User: Which surface does this antibody Fv cover on its target, a transcriptional regulator from Eubacteriales?

Target: MEYDILMFLHNNPKYNTAAEIVKIRKSTKSHVSTSLRMLEEKGLIEKRQSEDNKKYIAIILLDKAKTIVNEGTAVQKQFARDILDGLSDEEMDKCKAVFEKIYENAEKRLKQFK

Starting Fv: VH: QVQLQESGPGLVKPSETLSLTCTVSGGSISNSGYYWGWIRQPPGKGLEWIGSINYLRIPDYNPSLKSRVTISVDTSKNQFSLKMNSMTAADTAVYYCARAEPEGPGFFPLFLIFWLDYWGQGTLVTVSS VL: QSALTQPPSVSGAPGQRVAISCTGSSANGGFGFRIHWYQQLPRTAPKLLIYGSNNRPSGVPDRFSGSQSGTSASLVITGLQPEDEADYFCQSWEYFESAVVFGTGTKVTVL

Folding the sequences together gives this model.
Amino acid sequence: MEYDILMFLHNNPKYNTAAEIVKIRKSTKSHVSTSLRMLEEKGLIEKRQSEDNKKYIAIILLDKAKTIVNEGTAVQKQFARDILDGLSDEEMDKCKAVFEKIYENAEKRLKQFK
Amino acid sequence: QVQLQESGPGLVKPSETLSLTCTVSGGSISNSGYYWGWIRQPPGKGLEWIGSINYLRIPDYNPSLKSRVTISVDTSKNQFSLKMNSMTAADTAVYYCARAEPEGPGFFPLFLIFWLDYWGQGTLVTVSS
Amino acid sequence: QSALTQPPSVSGAPGQRVAISCTGSSANGGFGFRIHWYQQLPRTAPKLLIYGSNNRPSGVPDRFSGSQSGTSASLVITGLQPEDEADYFCQSWEYFESAVVFGTGTKVTVL
């Protein structure tokens, strides 16, 4: 859970609240709250209150998270390469077209959170 | 409105290091929603991305330039910088700084995309002996 | 590593329609492959013209539009005006190398 939260925050710079993590990751409030506490204790994140909206608490990655994020990104890229291995250029084009439709549906879902 | 301005020397000798700074005004370089990049354009030629960096100081570099490029951030001055070692005549170009905006739901990192919404005016760097 | 391929030049008379193609490699890039477009007027910095395939920033006339299918994209200028004479660059993001990739550039000439 902690690792998944770090990678979520890195990959989604526009979604940075506990509520957004709960909804988008489909995790429990309890698991997210516990993981955020542990990450904060490890100095990997901080909570930052908005000056304009005091109920808005942003979760910000700290410098100590840099190595973990870099290693996580490399693992994600290698996994993507492995699952796409052996596809022809034509097969890749068709796959991208299908995922573009999936992407549009996911984007519409995310707009419902704000 | 966000504005970007390049500064640095216009002339660099071969084998020396180019050092450029981009000053950001009308916005904060510490904003986690953006990346900060360098692009160059040799006279009469196309655009080449050099690299970018985010608020965590995690850079991405053009693989063909990576061995001699360093991008850094100075949040206290609201600036980011480019250093490029071992300059040659082929590095003569107009150098631009720019802000990059990422897009995508992030559940699918394969879909994360970037575009460059604000550009500096550019500074010509000539490499000549 | 690789640039997106554009025709070196296109031309049209005022009021005409011109189209600029942008073709990439399907082996590079993510599944949300999206093309952005920049206009570079003579002796000026590039300016964002179209992002996310067909979105116009504020101040860009609606005669500029984009479309995309697979690894190919097109910028269309309808009602061509003399001030549209410029260089046009497409741009994408390559996920696996974490790299911004520009097109080779297209000069639009207004006859």

Expert: It covers a mostly helical face and neighboring loops, where hydrophobic patches lie among charged side chains. Every structure and binding outcome here comes from computation, not experiment. Binder residues carry HC or LC for heavy or light chain, and unprefixed residues are the target's. Numbering runs sequentially along each chain.

User: What does LC G29→W do?

Expert: The model finds it far less likely to bind than the start, which remains our reference. This CDR-L1 glycine grazes K96, while the tryptophan design has no reliable placement. There may be no room for the ring.

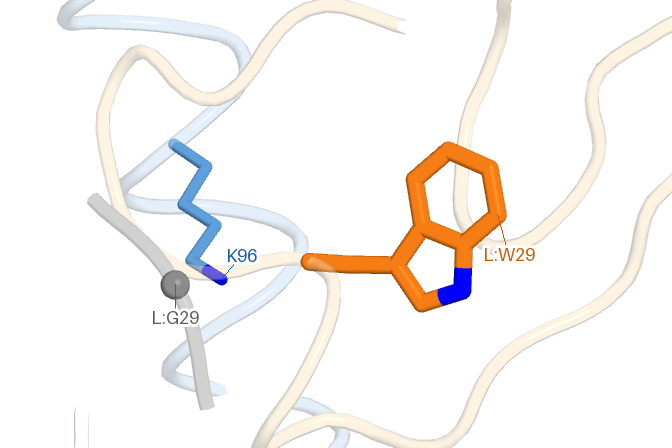
LC G29→W near K96, with the old side chain gray, the new one orange and target residues blue. The close-ups each come from a single predicted structure, whose polar contacts are dashed; the text follows the consensus of the predictions, so the two can differ.

User: And HC D60→N, E101→D and E103→H together?

Expert: This design is more likely to bind, by the model, and becomes the reference. In CDR-H3, HC E103 sits near the similarly charged E107, whereas histidine rests against K14. HC D101 preserves the salt bridge to K14, and HC position 60 makes no lasting contact either way. Relief of repulsion is plausible, though this design cannot separate the replacements.

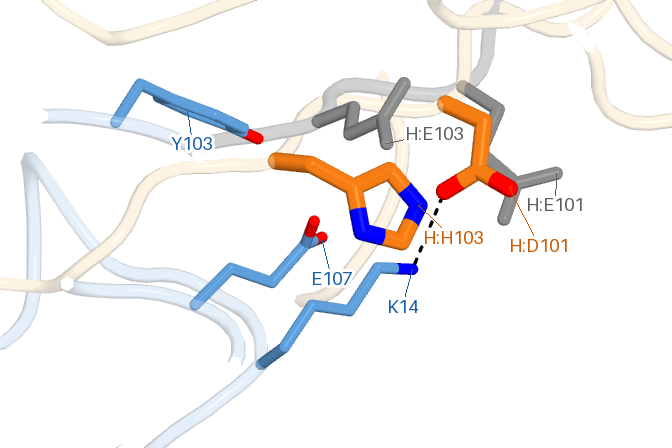
HC E103→H and E101→D with K14, Y103 and E107.

User: What about HC I58→G?

Expert: Predicted binding becomes far less likely. The CDR-H2 isoleucine lies against K66, and with glycine no dependable complex emerges. Lost packing and a looser backbone could both contribute.

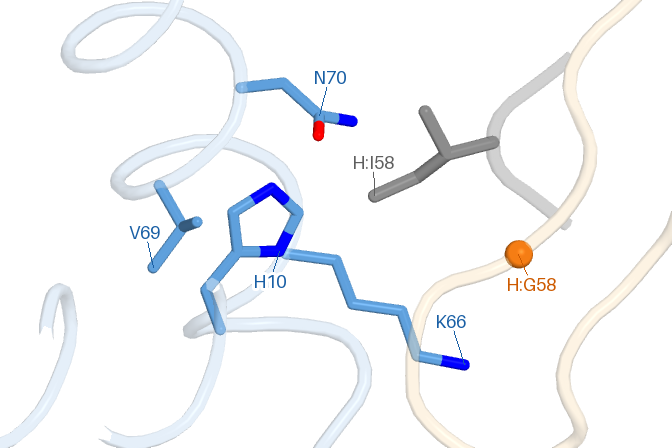
HC I58→G with H10, K66, V69 and N70.

User: How does HC F107→L fare?

Expert: The model rates it more likely to bind, making it the new reference. Phenylalanine brushes I24 and A106, and leucine brushes I24 and I102. Nearby, HC G106 loses its backbone hydrogen bond to N12, but HC G104 gains one to Y15, HC P105 meets E107 and HC L112 meets N11. The smaller side chain may let CDR-H3 settle better.

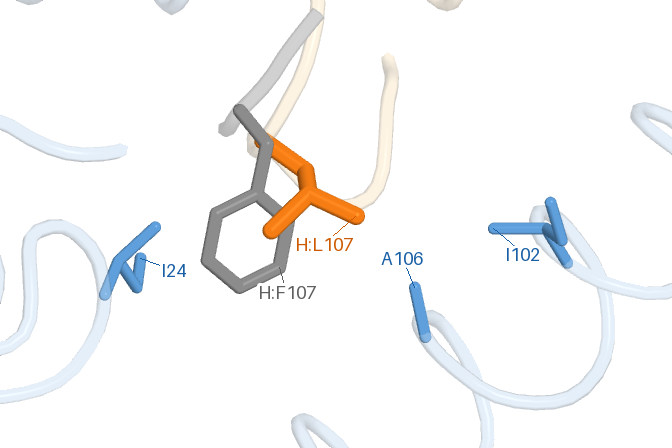
HC F107→L with I24, I102 and A106.

User: What happens with HC Y34→E, HC Y35→R and LC E97→Y?

Expert: Binding is much less likely, by the model. The CDR-H1 tyrosines lightly touch K14 and H10, and their replacements hold no stable contact. LC position 97 still skims K77 and R81. HC Y55 also loses I60 and L61, so the tyrosines may support neighboring CDR-H2, though the cause is not isolated.

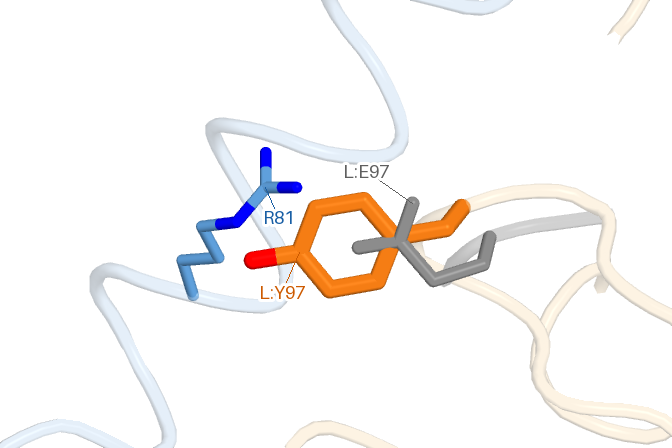
LC E97→Y beside R81.

User: And HC H103→I?

Expert: That design is predicted to be far less likely to bind. Isoleucine leans on K14 as histidine does, but HC G104 loses Y15 and HC P105 loses E107. Its branched shape may disturb the loop.

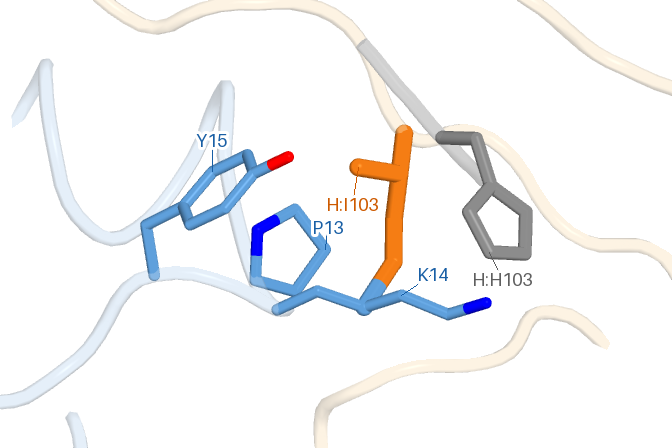
HC H103→I with P13, K14 and Y15.

User: What about HC H103→E?

Expert: Restoring glutamate makes binding less likely in the model. Packing against K14 gives way to a negative charge near E107, and the bond to Y15 disappears. Repulsion probably matters, but uncharged isoleucine fares worse, suggesting that histidine's shape or polarity also counts.

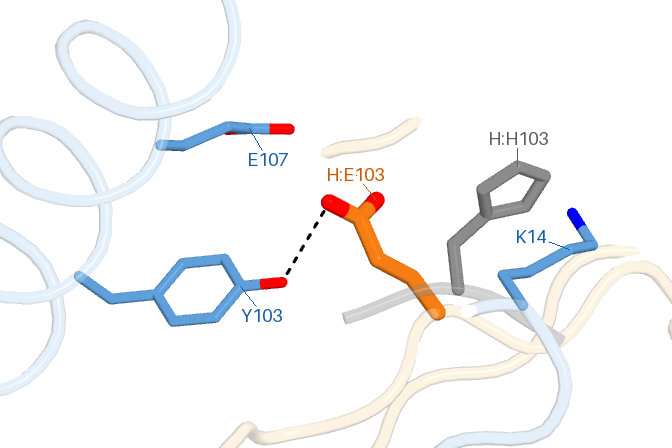
HC H103→E with K14, Y103 and E107.

User: How do HC L56→R, P102→W and G104→P fare?

Expert: By the model, they leave the Fv far less likely to bind. In the reference, the leucine covers L61 and L62, the proline meets P13 and K14, and the glycine backbone bonds to Y15. The new design cannot be placed reliably. Added charge, bulk or backbone rigidity could each be responsible.

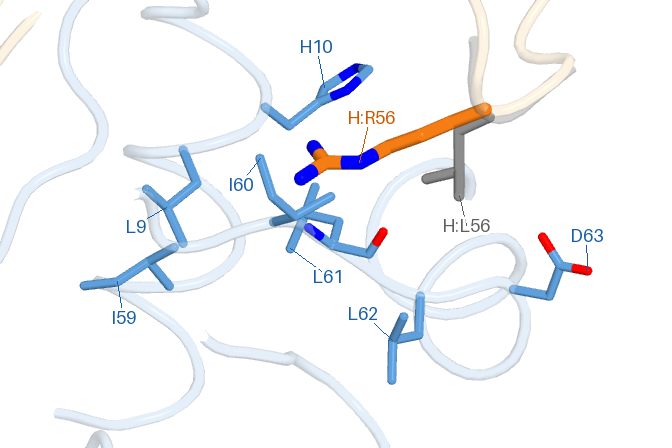
HC L56→R with H10, I60, L61, L62 and D63.

User: And HC F111→I with LC G30→W and LC F96→P?

Expert: The predicted chance of binding falls sharply. HC I111 keeps F99 and Y103 but loses I102. LC P96 retains only A80, giving up packing with R81 and L84 and backbone bonds to K77 and R81. LC W30 preserves the backbone bond to K96. Losing the phenylalanines is a plausible cause, though no replacement is tested alone.

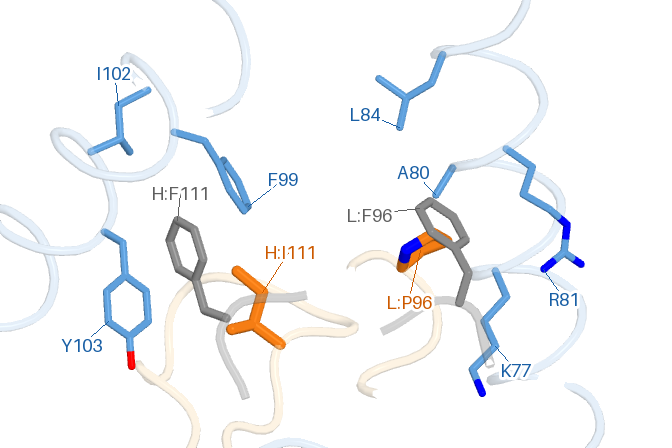
LC F96→P and HC F111→I with K77, A80, R81, L84, F99, I102 and Y103.

User: What comes of HC D101→K, HC P109→L and LC F33→N?

Expert: The model judges this design much less likely to bind. HC K101 loses the salt bridge to K14, as expected for a charge reversal. LC N33 trades packing on F99 for a glancing touch on K96, while HC L109 keeps N11. The Fv also shifts, making blame hard to assign.

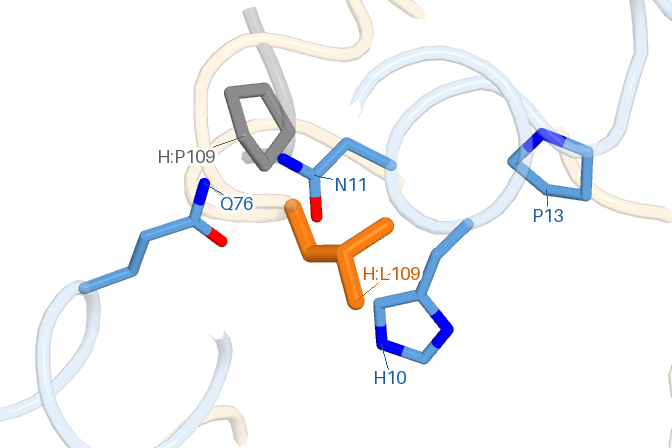
HC P109→L with H10, N11, P13 and Q76.

User: What about HC Y34→D, HC Y35→L and LC S98→R?

Expert: Together they make binding far less likely, by the model. The reference tyrosines graze K14 and H10, and the serine hydrogen-bonds to K77. No trustworthy arrangement emerges after replacement. Arginine might be repelled by K77, or CDR-H1 might need its rings.

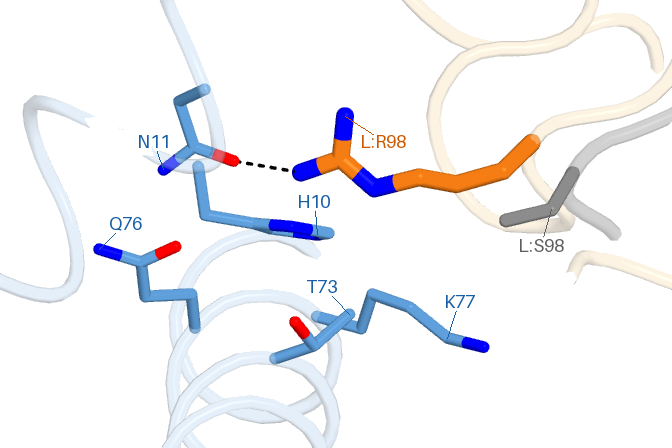
LC S98→R with T73, Q76 and K77.

User: And HC Y35→F, P105→F and F111→Y?

Expert: This design comes out less likely to bind in the prediction. HC F35 loses a faint contact with H10. HC F105 keeps Y103 and A106 and gains a backbone bond to N12, but loses E107. HC Y111 keeps Y103 and hydrogen-bonds to E100, leaving F99 and I102. The new polar bonds may not repay the lost packing.

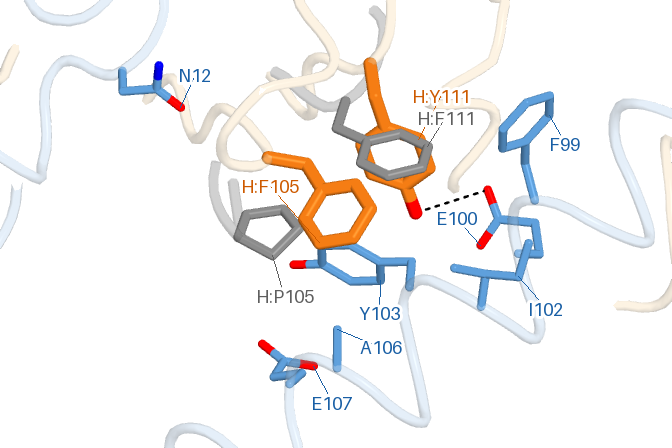
HC P105→F and F111→Y with N12, F99, E100, I102, Y103, A106 and E107.

User: What does HC F111→K do alone?

Expert: Modelled binding is far less likely. Phenylalanine nestles among F99, I102 and Y103, while lysine keeps only Y103. This hydrophobic patch seems to prefer a nonpolar ring, consistent with the isoleucine and tyrosine designs.

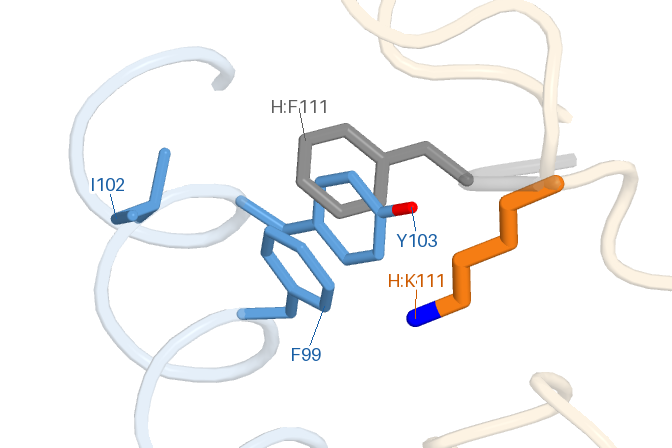
HC F111→K with F99, I102 and Y103.

User: How about HC R57→E?

Expert: It is more likely to bind, by the model, and becomes the reference. Both residues bond to K66 through their backbone, and arginine's initial salt bridge to D63 is already absent before this replacement. New backbone bonds link HC L56 to K66 and HC P102 to K14, while HC P109 leaves N11. Negative charge may suit the neighborhood of K66, although no salt bridge appears.

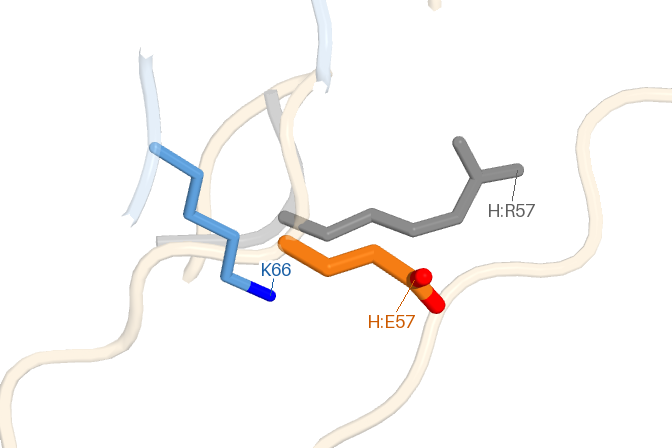
HC R57→E beside K66.

User: And HC L107→W?

Expert: The model makes this one less likely to bind. Where leucine only skims I24 and I102, tryptophan presses against I102 and A106. However, HC P102 and HC G104 lose their backbone bonds to K14 and Y15. As with phenylalanine, a large ring here seems to cost contacts elsewhere in the loop.

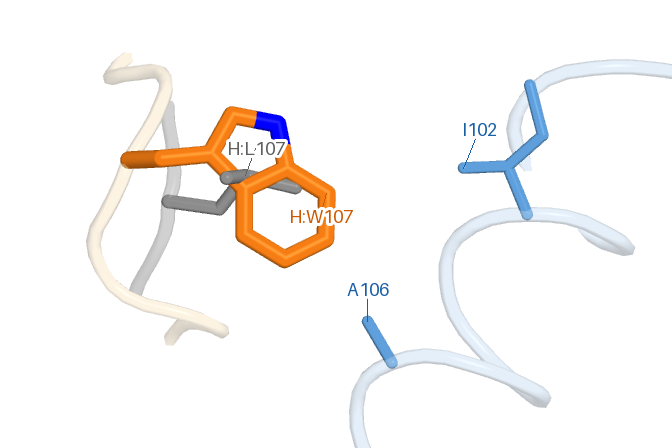
HC L107→W with I102 and A106.

User: What about HC Y34→L, Y35→R and F108→Y?

Expert: Binding is predicted to be much less likely. HC L34 loosens the contact with K14, and HC R35 loses the light touch on H10. HC position 108 moves from grazing I102 to meeting F79 and bonding to the Q76 backbone. CDR-H3 backbone bonds to K14 and Y15 vanish, and the combined losses may outweigh those gains.

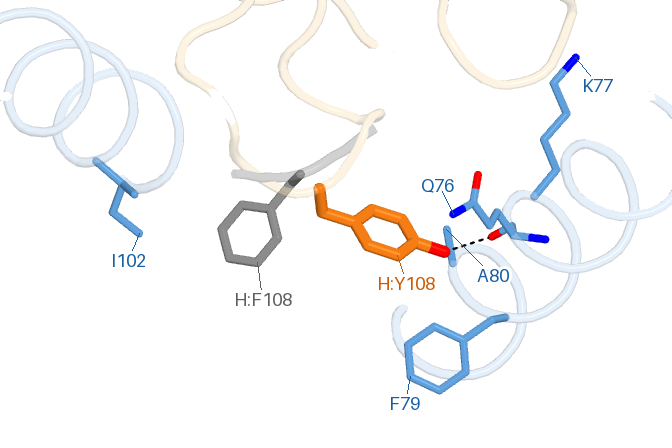
HC F108→Y with Q76, F79 and I102.

User: Which design is best overall?

Expert: The one carrying HC R57→E, D60→N, E101→D, E103→H and F107→L. By the model, it is far more likely to bind than the start, and its interface is confidently predicted.

Final Fv: VH: QVQLQESGPGLVKPSETLSLTCTVSGGSISNSGYYWGWIRQPPGKGLEWIGSINYLEIPNYNPSLKSRVTISVDTSKNQFSLKMNSMTAADTAVYYCARADPHGPGLFPLFLIFWLDYWGQGTLVTVSS VL: QSALTQPPSVSGAPGQRVAISCTGSSANGGFGFRIHWYQQLPRTAPKLLIYGSNNRPSGVPDRFSGSQSGTSASLVITGLQPEDEADYFCQSWEYFESAVVFGTGTKVTVL

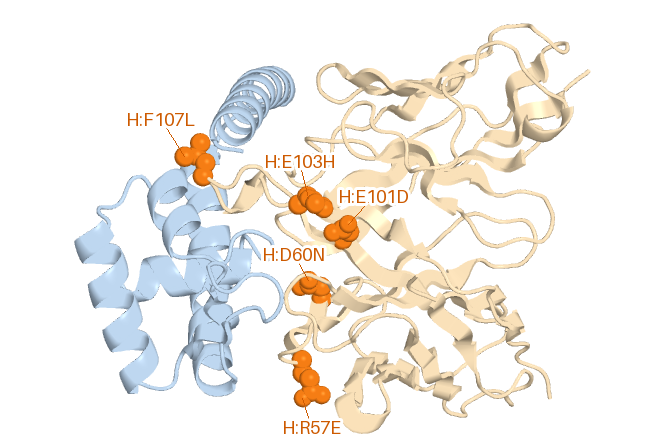
The whole final complex, with the target pale blue, the binder pale orange and changed side chains as orange spheres.

User: What does this target want from a binder?

Expert: The predictions favor a CDR-H3 fitted around K14 and Y15, with an acid at HC 101, histidine at HC 103, the glycine backbone at HC 104 and leucine rather than a large ring at HC 107. They favor phenylalanine at HC 111 against F99, I102 and Y103. LC F31, LC F33 and LC F96 add aromatic packing on the helices, though their separate contributions are untested. Near K66, the preference is for glutamate at HC 57 beside hydrophobic HC I58.

They argue against bulk at LC 29, glycine at HC 58, glutamate or isoleucine at HC 103 and lysine at HC 111. Replacing the CDR-H1 tyrosines also looks risky, though that evidence comes only from combined replacements. A new contact is best judged by what the rest of its loop gives up.